# Side-chain changes in a minibinder against a Dictyobacter FAS1 domain

The starting design is a 71-residue helical minibinder that lays its third helix across a FAS1 domain-containing protein from Dictyobacter.

Target sequence: MKDINDLLLSRTTHFTFISLHTMLKACGLNVDLENYAGRMTLFAPPDAAFDRLRDKGLDLFDMTKDIDNLRRLLTFHMVPLRLTQADLRALSQQGQAPEDASTVLEVETVSGHALHVTLADHLMVENANVLHTDLIADNGIVHVIDSVLWPPDLTEESFHASAPFHRPHDASI

Starting binder sequence: SPSSLFELFEEMVKTVEYDEADEEELEEFLEEMEEFIDENFPDEEKERYKKFLQDLFDTLFKFIRERREEQ

In silico complex, binder last:
């Protein structure tokens, strides 16, 4: 049986998670995933999601230079509860907003910030679409999302905080 | 610059055929990148850059092996 780390490397889906796996390892979170005693849900952006960040000027090297902010980013994708798609739907039906057209569920993440899950025609997490649900691991559940999730206290500029006030055009070199 | 090095690496990773990847060629590429780091990066940052690179290649090797085992 595979844990979440093994699942990220497997052929279970057509997605690849090389970037995510590498960054979890850089932060030591790959070890922490093993310690949650089977009560973990990971919302996993695939490599394509990180490629889009690089295309906007934020590469993996820039992110790993700031381990503290990277850890804050990655723990926002981690919920210390084992939540299937059915569990998420059942929780939303216990009746927060019965008269709303869409239901928003808040779940606490390891980062301490709440994640907003929308359960309408399809499942959304913050502004990300859920591409694949219910990848079952020994120590939790993985759901694949189409983009990286940003906690409210972190932006792409947070990873460039040590950059000079004026950035030269590095592409010319 | 460090950004230029990882840009080249990321382009290589995007173009590699993981099902057919030659681990020996990837190991040689890792060695070349480590030599580039030794020659061009400040001493205080070298080990951090090398560790990230080694973690990335370890992840790639595990990914390649995992896909081969699933065949």
């Amino acid at each position: 049986m595979k844990d979440i780390n093994d699942l990220l490397l497997s052929r279970t889906t057509h997605f690849t998670f090389i970037s995510l796996h590498t960054m979890l390892k850089a932060c030591g979170l790959n070890v922490d995933l093993e310690n949650y005693a089977g009560r973990m849900t990971l919302f996993a952006p695939p490599d394509a999601a990180f490629d889009r960040l690089r295309d906007k000027g934020l590469d993996l090297f820039d992110m790993t230079k700031d381990i503290d902010n990277l850890r804050r980013l990655l723990t926002f994708h981690m919920v210390p509860l084992r939540l299937t798609q059915a569990d998420l739907r059942a929780l939303s039906q216990q009746g927060q907003a019965p008269e709303d057209a869409s239901t928003v569920l808040e779940v606490e993440t390891v980062s301490g910030h709440a994640l907003h899950v929308t359960l309408a025609d399809h499942l959304m997490v913050e502004n990300a679409n859920v591409l694949h649900t219910d990848l079952i691991a020994d120590n939790g559940i993985v759901h694949v999302i189409d983009s990286v999730l940003w906690p409210p206290d972190l932006t792409e500029e947070s990873f460039h905080a040590s950059a000079p006030f004026h950035r030269p055009h590095d592409a010319s070199i | 610059s460090p950004s230029s090095l990882f840009e080249l690496f990321e382009e290589m990773v995007k173009t590699v055929e993981y099902d057919e990847a030659d681990e020996e060629e990837l190991e040689e590429f890792l060695e070349e990148m480590e030599e580039f780091i030794d020659e061009n990066f400040p001493d205080e940052e070298k080990e951090r850059y090398k560790k990230f690179l080694q973690d990335l290649f370890d992840t790639l090797f595990k990914f390649i092996r995992e896909r081969r085992e699933e065949q």

All structures are computed, and whether a change strengthens, weakens or preserves binding is likewise a prediction, with nothing measured.

Along helix 3, binder Phe52, Leu56, Thr59, Leu60 and Phe63 face a largely nonpolar strip that includes target Leu9, Ile18, Thr22 and Leu60. Binder Phe6 in helix 1 and Tyr49 in helix 3 meet target Phe61. Salt bridges join binder Glu10 to target Arg54, Asp19 to Arg11, Asp55 and Asp58 to Lys25, and Glu66 and Glu70 to Lys2.

Each mutant is built on and compared with the baseline, meaning the best design so far.

## Leu56 to Ile and Leu60 to Thr

With Leu56 changed to Ile and Leu60 to Thr, predicted affinity falls. In the baseline, binder Leu56 rests on target Thr22 and binder Leu60 on target Ile18. The mutant cannot be placed reliably, so its contacts are unknown. Both replacements branch close to the backbone, which may suit this helix and its fit less well.

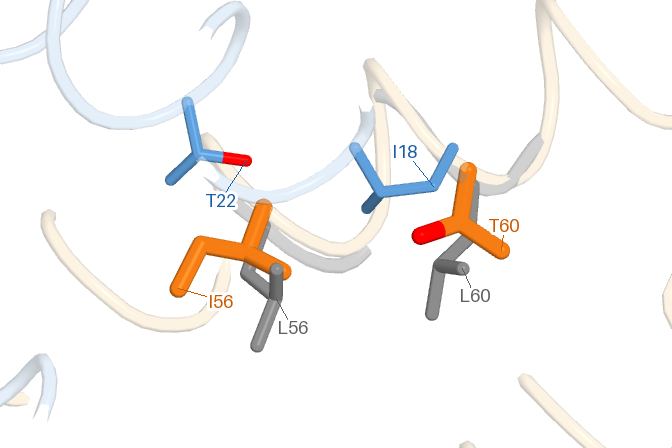
Leu56 to Ile and Leu60 to Thr, overlaid on the baseline pose near target Ile18 and Thr22, with old side chains gray, new ones orange and target residues blue. Only one of the repeated predictions is pictured each time, with dashes for its possible hydrogen bonds; only those that persist from model to model count as bonds in the text.

## Thr59 to Ile and Phe63 to Arg

Changing Thr59 to Ile and Phe63 to Arg gives what is expected to be a far worse binder. Binder Thr59 hydrogen-bonds to target His21 and Thr22, while Phe63 covers target Leu9, Thr16 and Ile18. No dependable pose emerges. Ile lacks the hydroxyl and Arg brings charge to a greasy patch, so either could be responsible.

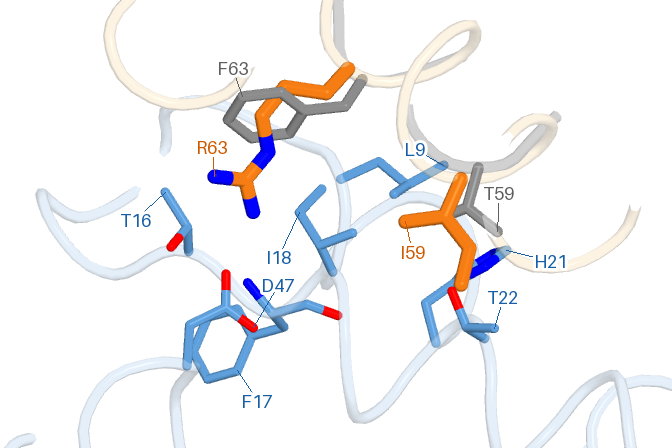
Thr59 to Ile and Phe63 to Arg, overlaid on the baseline pose near target Leu9, Thr16, Ile18, His21 and Thr22.

## Leu60 to His

In the Leu60 to His mutant, predicted recognition of the target is poorer. Binder Leu60 lies against target Ile18, and the position of its replacement is uncertain. A polar, flat imidazole is presumably a poor partner for that aliphatic side chain.

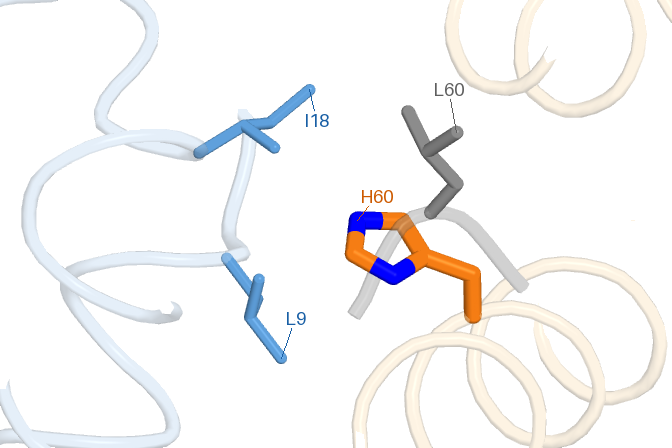
Leu60 to His, with target Leu9 and Ile18.

## Phe52 to Ser and Gln71 to Tyr

Modelled engagement of the target drops sharply with Phe52 changed to Ser and Gln71 to Tyr. Binder Phe52 spans target Thr22, Leu60 and Thr64, whereas the terminal Gln71 only grazes target Arg11. The mutant has no reliable pose. Losing the large ring is the likelier cause, although the changes are not separated.

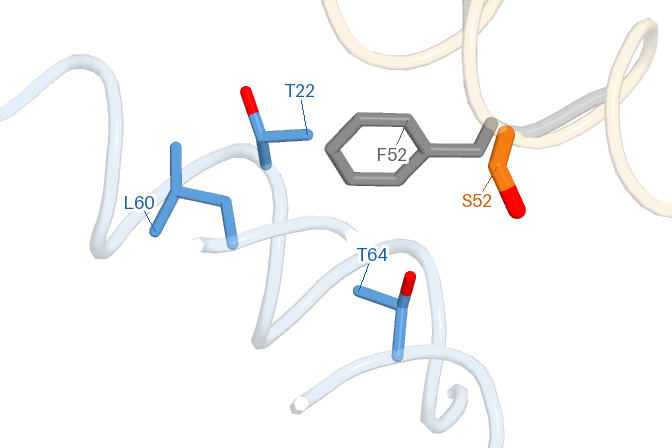
Phe52 to Ser, overlaid on the baseline pose near target Thr22, Leu60 and Thr64.

## Phe63 to Gln

Predicted binding after changing Phe63 to Gln is far worse than the baseline's. The binder loses the ring that covers target Leu9, Thr16 and Ile18, and its placement becomes uncertain. This single change suggests that the patch needs a broad nonpolar surface, which neither Gln nor the earlier Arg supplies.

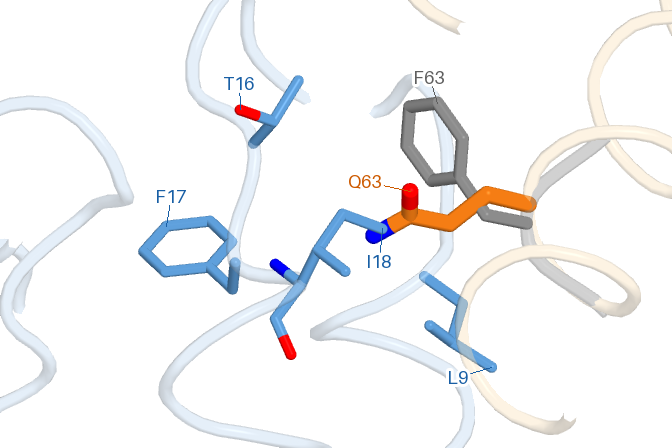
Phe63 to Gln, overlaid on the baseline pose near target Leu9, Thr16, Phe17 and Ile18.

## Leu56 to Asn and Arg67 to Trp

With Leu56 to Asn and Arg67 to Trp in place, the binder is expected to bind less well. Binder Leu56 touches target Thr22, and Arg67 lies against target Arg11, with a backbone hydrogen bond despite their like charges. The new arrangement is unresolved. Any relief of repulsion may be outweighed by the bulk of Trp or the polarity of Asn.

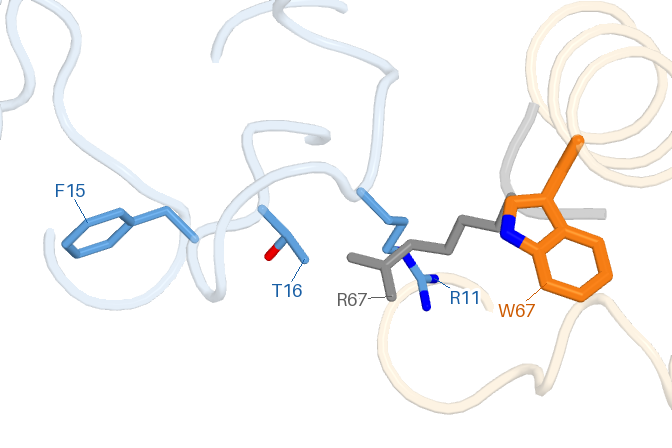
Arg67 to Trp, with target Arg11, Phe15 and Thr16.

## Phe52 to Gly and Glu66 to Asp

If Phe52 becomes Gly and Glu66 becomes Asp, predicted affinity falls steeply. No trustworthy pose remains. Gly removes the binder ring that meets target Thr22, Leu60 and Thr64, and tends to loosen helices. Asp shortens the side chain that reaches target Lys2, Leu9 and Ser10. The result echoes the Ser mutant at position 52, again without isolating it.

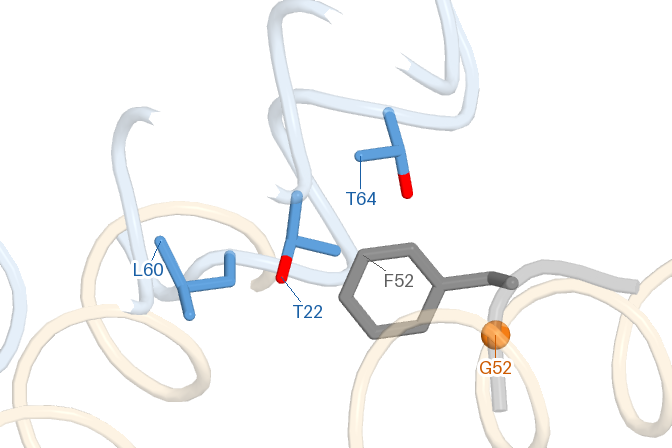
Phe52 to Gly, overlaid on the baseline pose near target Thr22, Leu60 and Thr64.

## Asp19 to Glu and Leu56 to Val

Changing Asp19 to Glu and Leu56 to Val yields a weaker predicted binder. Binder Asp19, in a loop, forms a salt bridge with target Arg11, and Glu keeps that charge on a longer arm. Val may fit target Thr22 less well than Leu does, but the pose is too uncertain to tell.

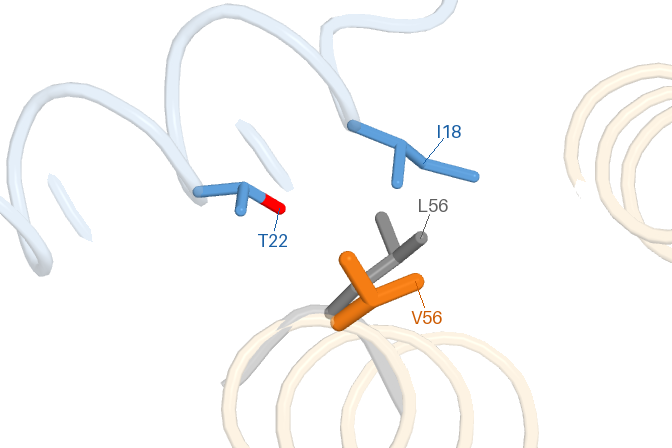
Leu56 to Val, with target Ile18 and Thr22.

## Ser4 to Asp and Leu56 to Val

In the mutant with Ser4 to Asp and Leu56 to Val, recognition is predicted to be poorer. Binder Ser4, in a loop, has no lasting target contact, and the mutant finds no clear placement. Val56 now accompanies a loss with different partners, which points toward its fit at target Thr22 without proving it.

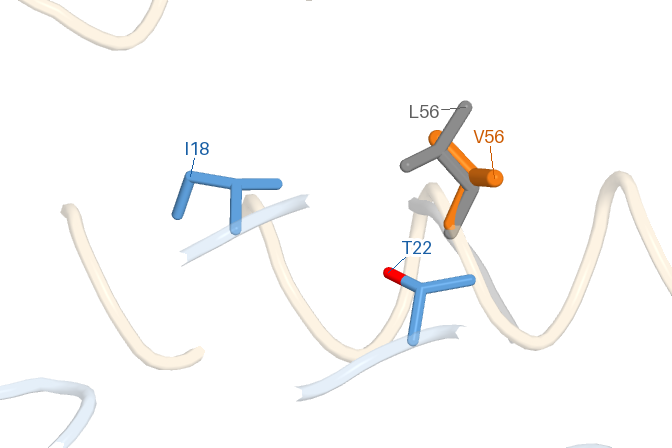
Leu56 to Val, overlaid on the baseline pose near target Ile18 and Thr22.

## Leu56 to Asn and Glu70 to Lys

Computed engagement weakens greatly with Leu56 changed to Asn and Glu70 to Lys. Binder Glu70 pairs with target Lys2 and hydrogen-bonds to the backbone of target Arg11. The mutant's contacts cannot be read reliably, but a positive charge near these basic residues would likely be repelled, adding to any cost of losing Leu56.

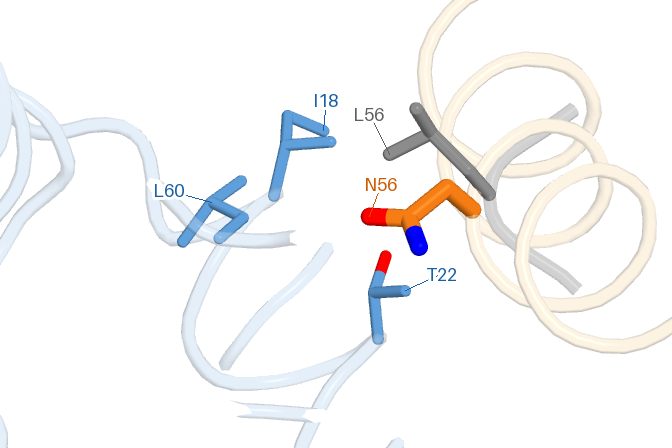
Leu56 to Asn, overlaid on the baseline pose near target Ile18, Thr22 and Leu60.

## Asp55 to Thr

Predicted binding after changing Asp55 to Thr is far better than the baseline's. Binder Asp55 forms a salt bridge with target Lys25, whereas Thr55 sits against both Lys25 and Thr22. Binder Phe52 also gains target Ala26, Leu53 gains Phe61, and Lys62 moves away from Lys25 to pair with target Asp6. Binder Asp58 loses its bridge to Lys25, and Glu66 its contact with Ser10.

A small, neutral side chain apparently lets the helix seat more snugly, which seems worth more than those salt bridges. This mutant becomes the baseline.

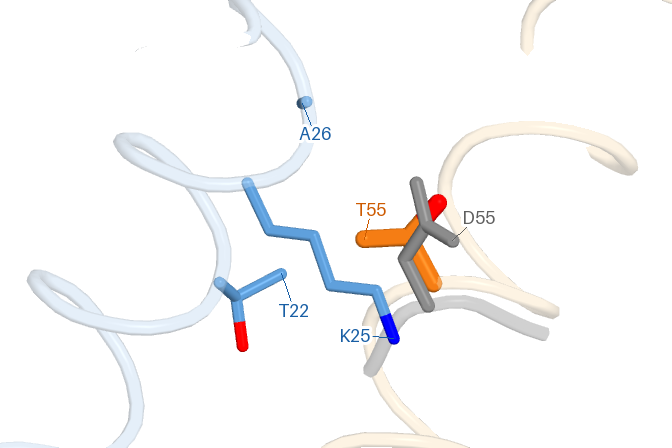
Asp55 to Thr, with target Thr22, Lys25 and Ala26.

## Glu45 to Leu

With Glu45 to Leu in place, the binder is expected to bind far less well. Binder Glu45 has no persistent target contact and the mutant has no reliable pose, so contacts do not explain the loss. An acidic residue near the start of helix 3 might help stabilize it. The Thr55 baseline stays.

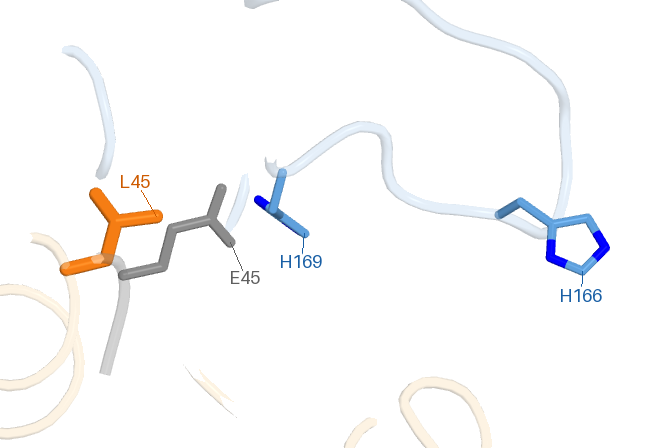
Glu45 to Leu, with target His166 and His169.

## Phe6 to Met and Arg67 to Gln

When Phe6 becomes Met and Arg67 becomes Gln, predicted affinity rises. Like Phe6, binder Met6 contacts target Asp59, Leu60 and Phe61, and it adds a backbone hydrogen bond to Asp59. Gln67 replaces a like-charge encounter with target Arg11 by a hydrogen bond, and bonds to the backbone of target Leu9 instead of Ser10.

Binder Ser4 and Tyr49 gain hydrogen bonds to target Asp59 and Asp62, respectively. Binder Leu60 leaves target Ile18, and Glu70 loses a salt bridge with Arg11. Either change could account for the gain, and both enter the baseline.

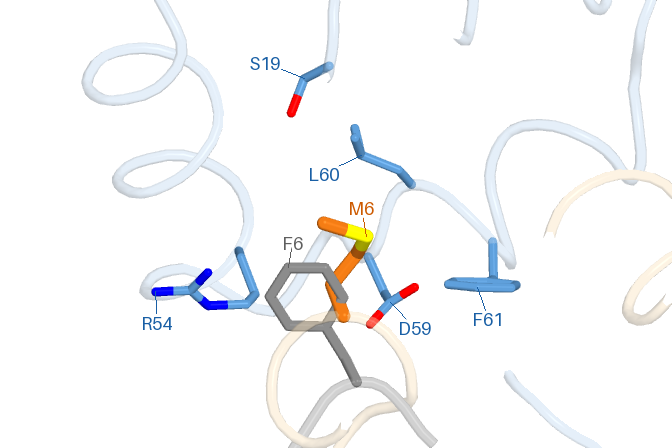
Phe6 to Met, with target Arg54, Asp59, Leu60 and Phe61.

## Met6 to Tyr and Pro42 to Ser

Changing Met6 to Tyr and Pro42 to Ser gives a weaker predicted binder. Binder Tyr6 touches target Arg54, Asp59, Leu60 and Phe61, but the backbone hydrogen bond to Asp59 disappears, as do the bonds from binder Ser4 and Tyr49. This resembles the arrangement with Phe6, suggesting that flexible Met fits better than a ring. Binder position 42 has no steady target contact in either form, though an indirect effect is possible. The baseline keeps Met6 and Pro42.

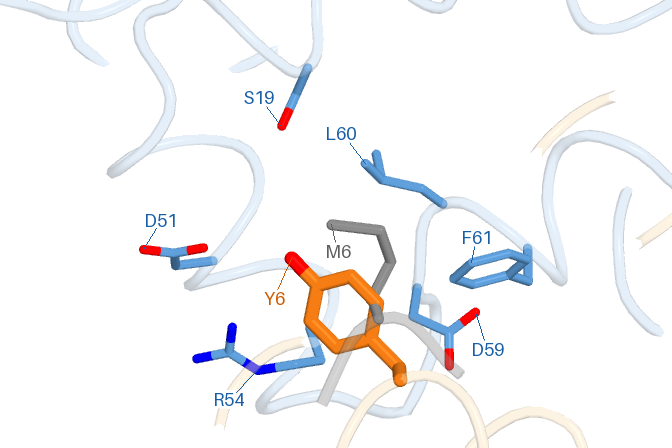
Met6 to Tyr, with target Arg54, Asp59, Leu60 and Phe61.

## Glu45 to Trp and Leu56 to Ser

In the mutant with Glu45 to Trp and Leu56 to Ser, predicted recognition is far poorer. Binder Glu45 only brushes target Lys65, while Leu56 now contacts both Thr22 and Phe61. No credible pose is found. Removing the acid at 45 and the nonpolar bulk at 56 may both hurt, in keeping with earlier mutants.

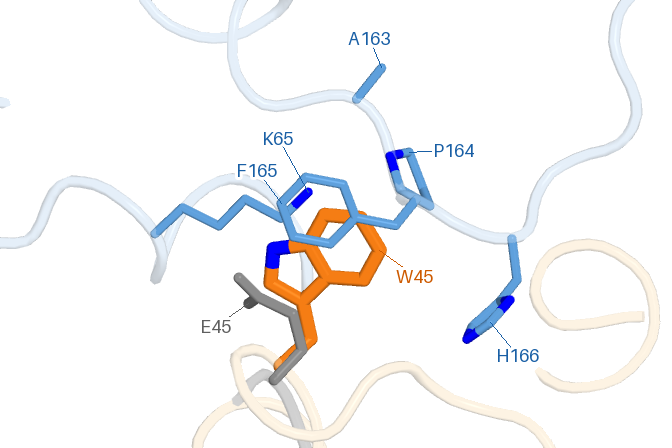
Glu45 to Trp, overlaid on the baseline pose near target Lys65, Pro164, Phe165 and His166.

## Glu45 to Asp and Glu66 to Met

Modelled engagement strengthens with Glu45 changed to Asp and Glu66 to Met. Binder Asp45 keeps the negative charge and the glancing contact with target Lys65. Glu66 pairs with target Lys2 but sits near the like-charged Asp6, whereas Met66 lies across Lys2, Asp6, Leu9 and Ser10. Binder Thr59 also gains target Leu9.

Trading mixed electrostatics for nonpolar contact is a plausible explanation, though Met66 is not tested alone. Both changes join the baseline.

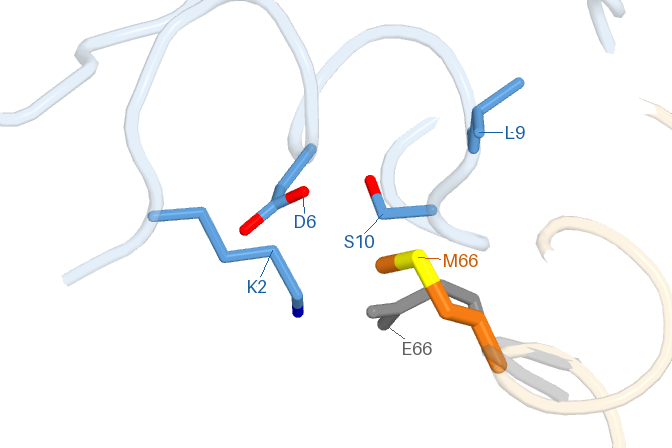
Glu66 to Met, with target Lys2, Asp6, Leu9 and Ser10.

## Arg48 to His

Predicted binding after changing Arg48 to His is on par with the baseline's. Binder His48 keeps contact with target Thr64 and Lys65, avoids the like-charge pairing with Lys65, and hydrogen-bonds to Thr64 and the backbones of Phe61 and Lys65. Binder Asp45 gains a salt bridge to Lys65, while Phe52 loses target Met23. The new polar contacts bring no clear benefit, and the baseline keeps Arg48.

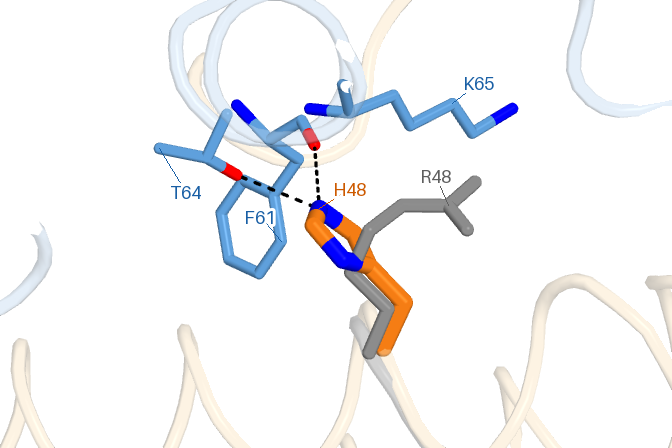
Arg48 to His, with target Phe61, Thr64 and Lys65.

## The resulting design and what the target favors

The best design carries Phe6 to Met, Glu45 to Asp, Asp55 to Thr, Glu66 to Met and Arg67 to Gln. It is predicted to bind far better than the start, with a confidently modelled interface.

Final binder sequence: SPSSLMELFEEMVKTVEYDEADEEELEEFLEEMEEFIDENFPDEDKERYKKFLQTLFDTLFKFIRMQREEQ

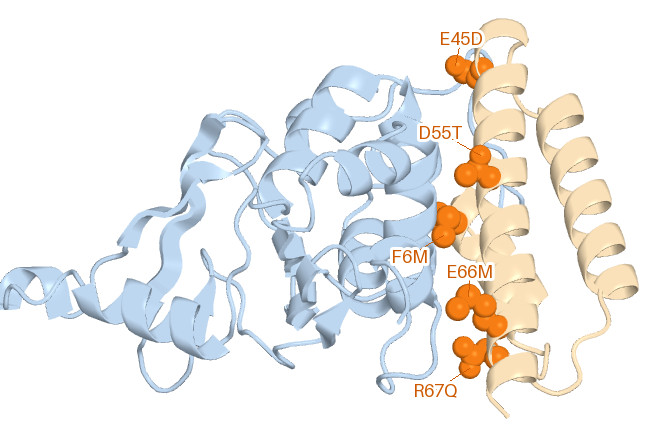
The whole final complex, with the target pale blue, the binder pale orange and the side chains that differ from the start as orange spheres.

The predictions favor a largely nonpolar face on helix 3. Binder Phe63 covers target Leu9, Thr16 and Ile18, while Phe52 fills the surface between Thr22 and Phe61. Between them, Leu56 supplies aliphatic contact and Thr59 hydrogen-bonds to target His21 and Thr22. The evidence is cleanest for Phe63, since the others were changed only in pairs. Leu also remains preferred at binder position 60, although its contact with Ile18 does not persist.

At the edges, the predictions favor neutral side chains where the target presents mixed or like charges. Thr55 beside target Thr22 and Lys25 is the clearest case, with Met66 near Lys2 and Asp6 and Gln67 near Arg11 supported in combination. Flexible Met6 appears to suit target Asp59, Leu60 and Phe61, and binder position 48 accepts Arg or His.

The predictions argue for keeping acids at binder positions 45 and 70. They argue against a nonpolar residue at 45, a positive charge near target Lys2 and Arg11, and small or polar replacements for the binder's central Phe and Leu residues.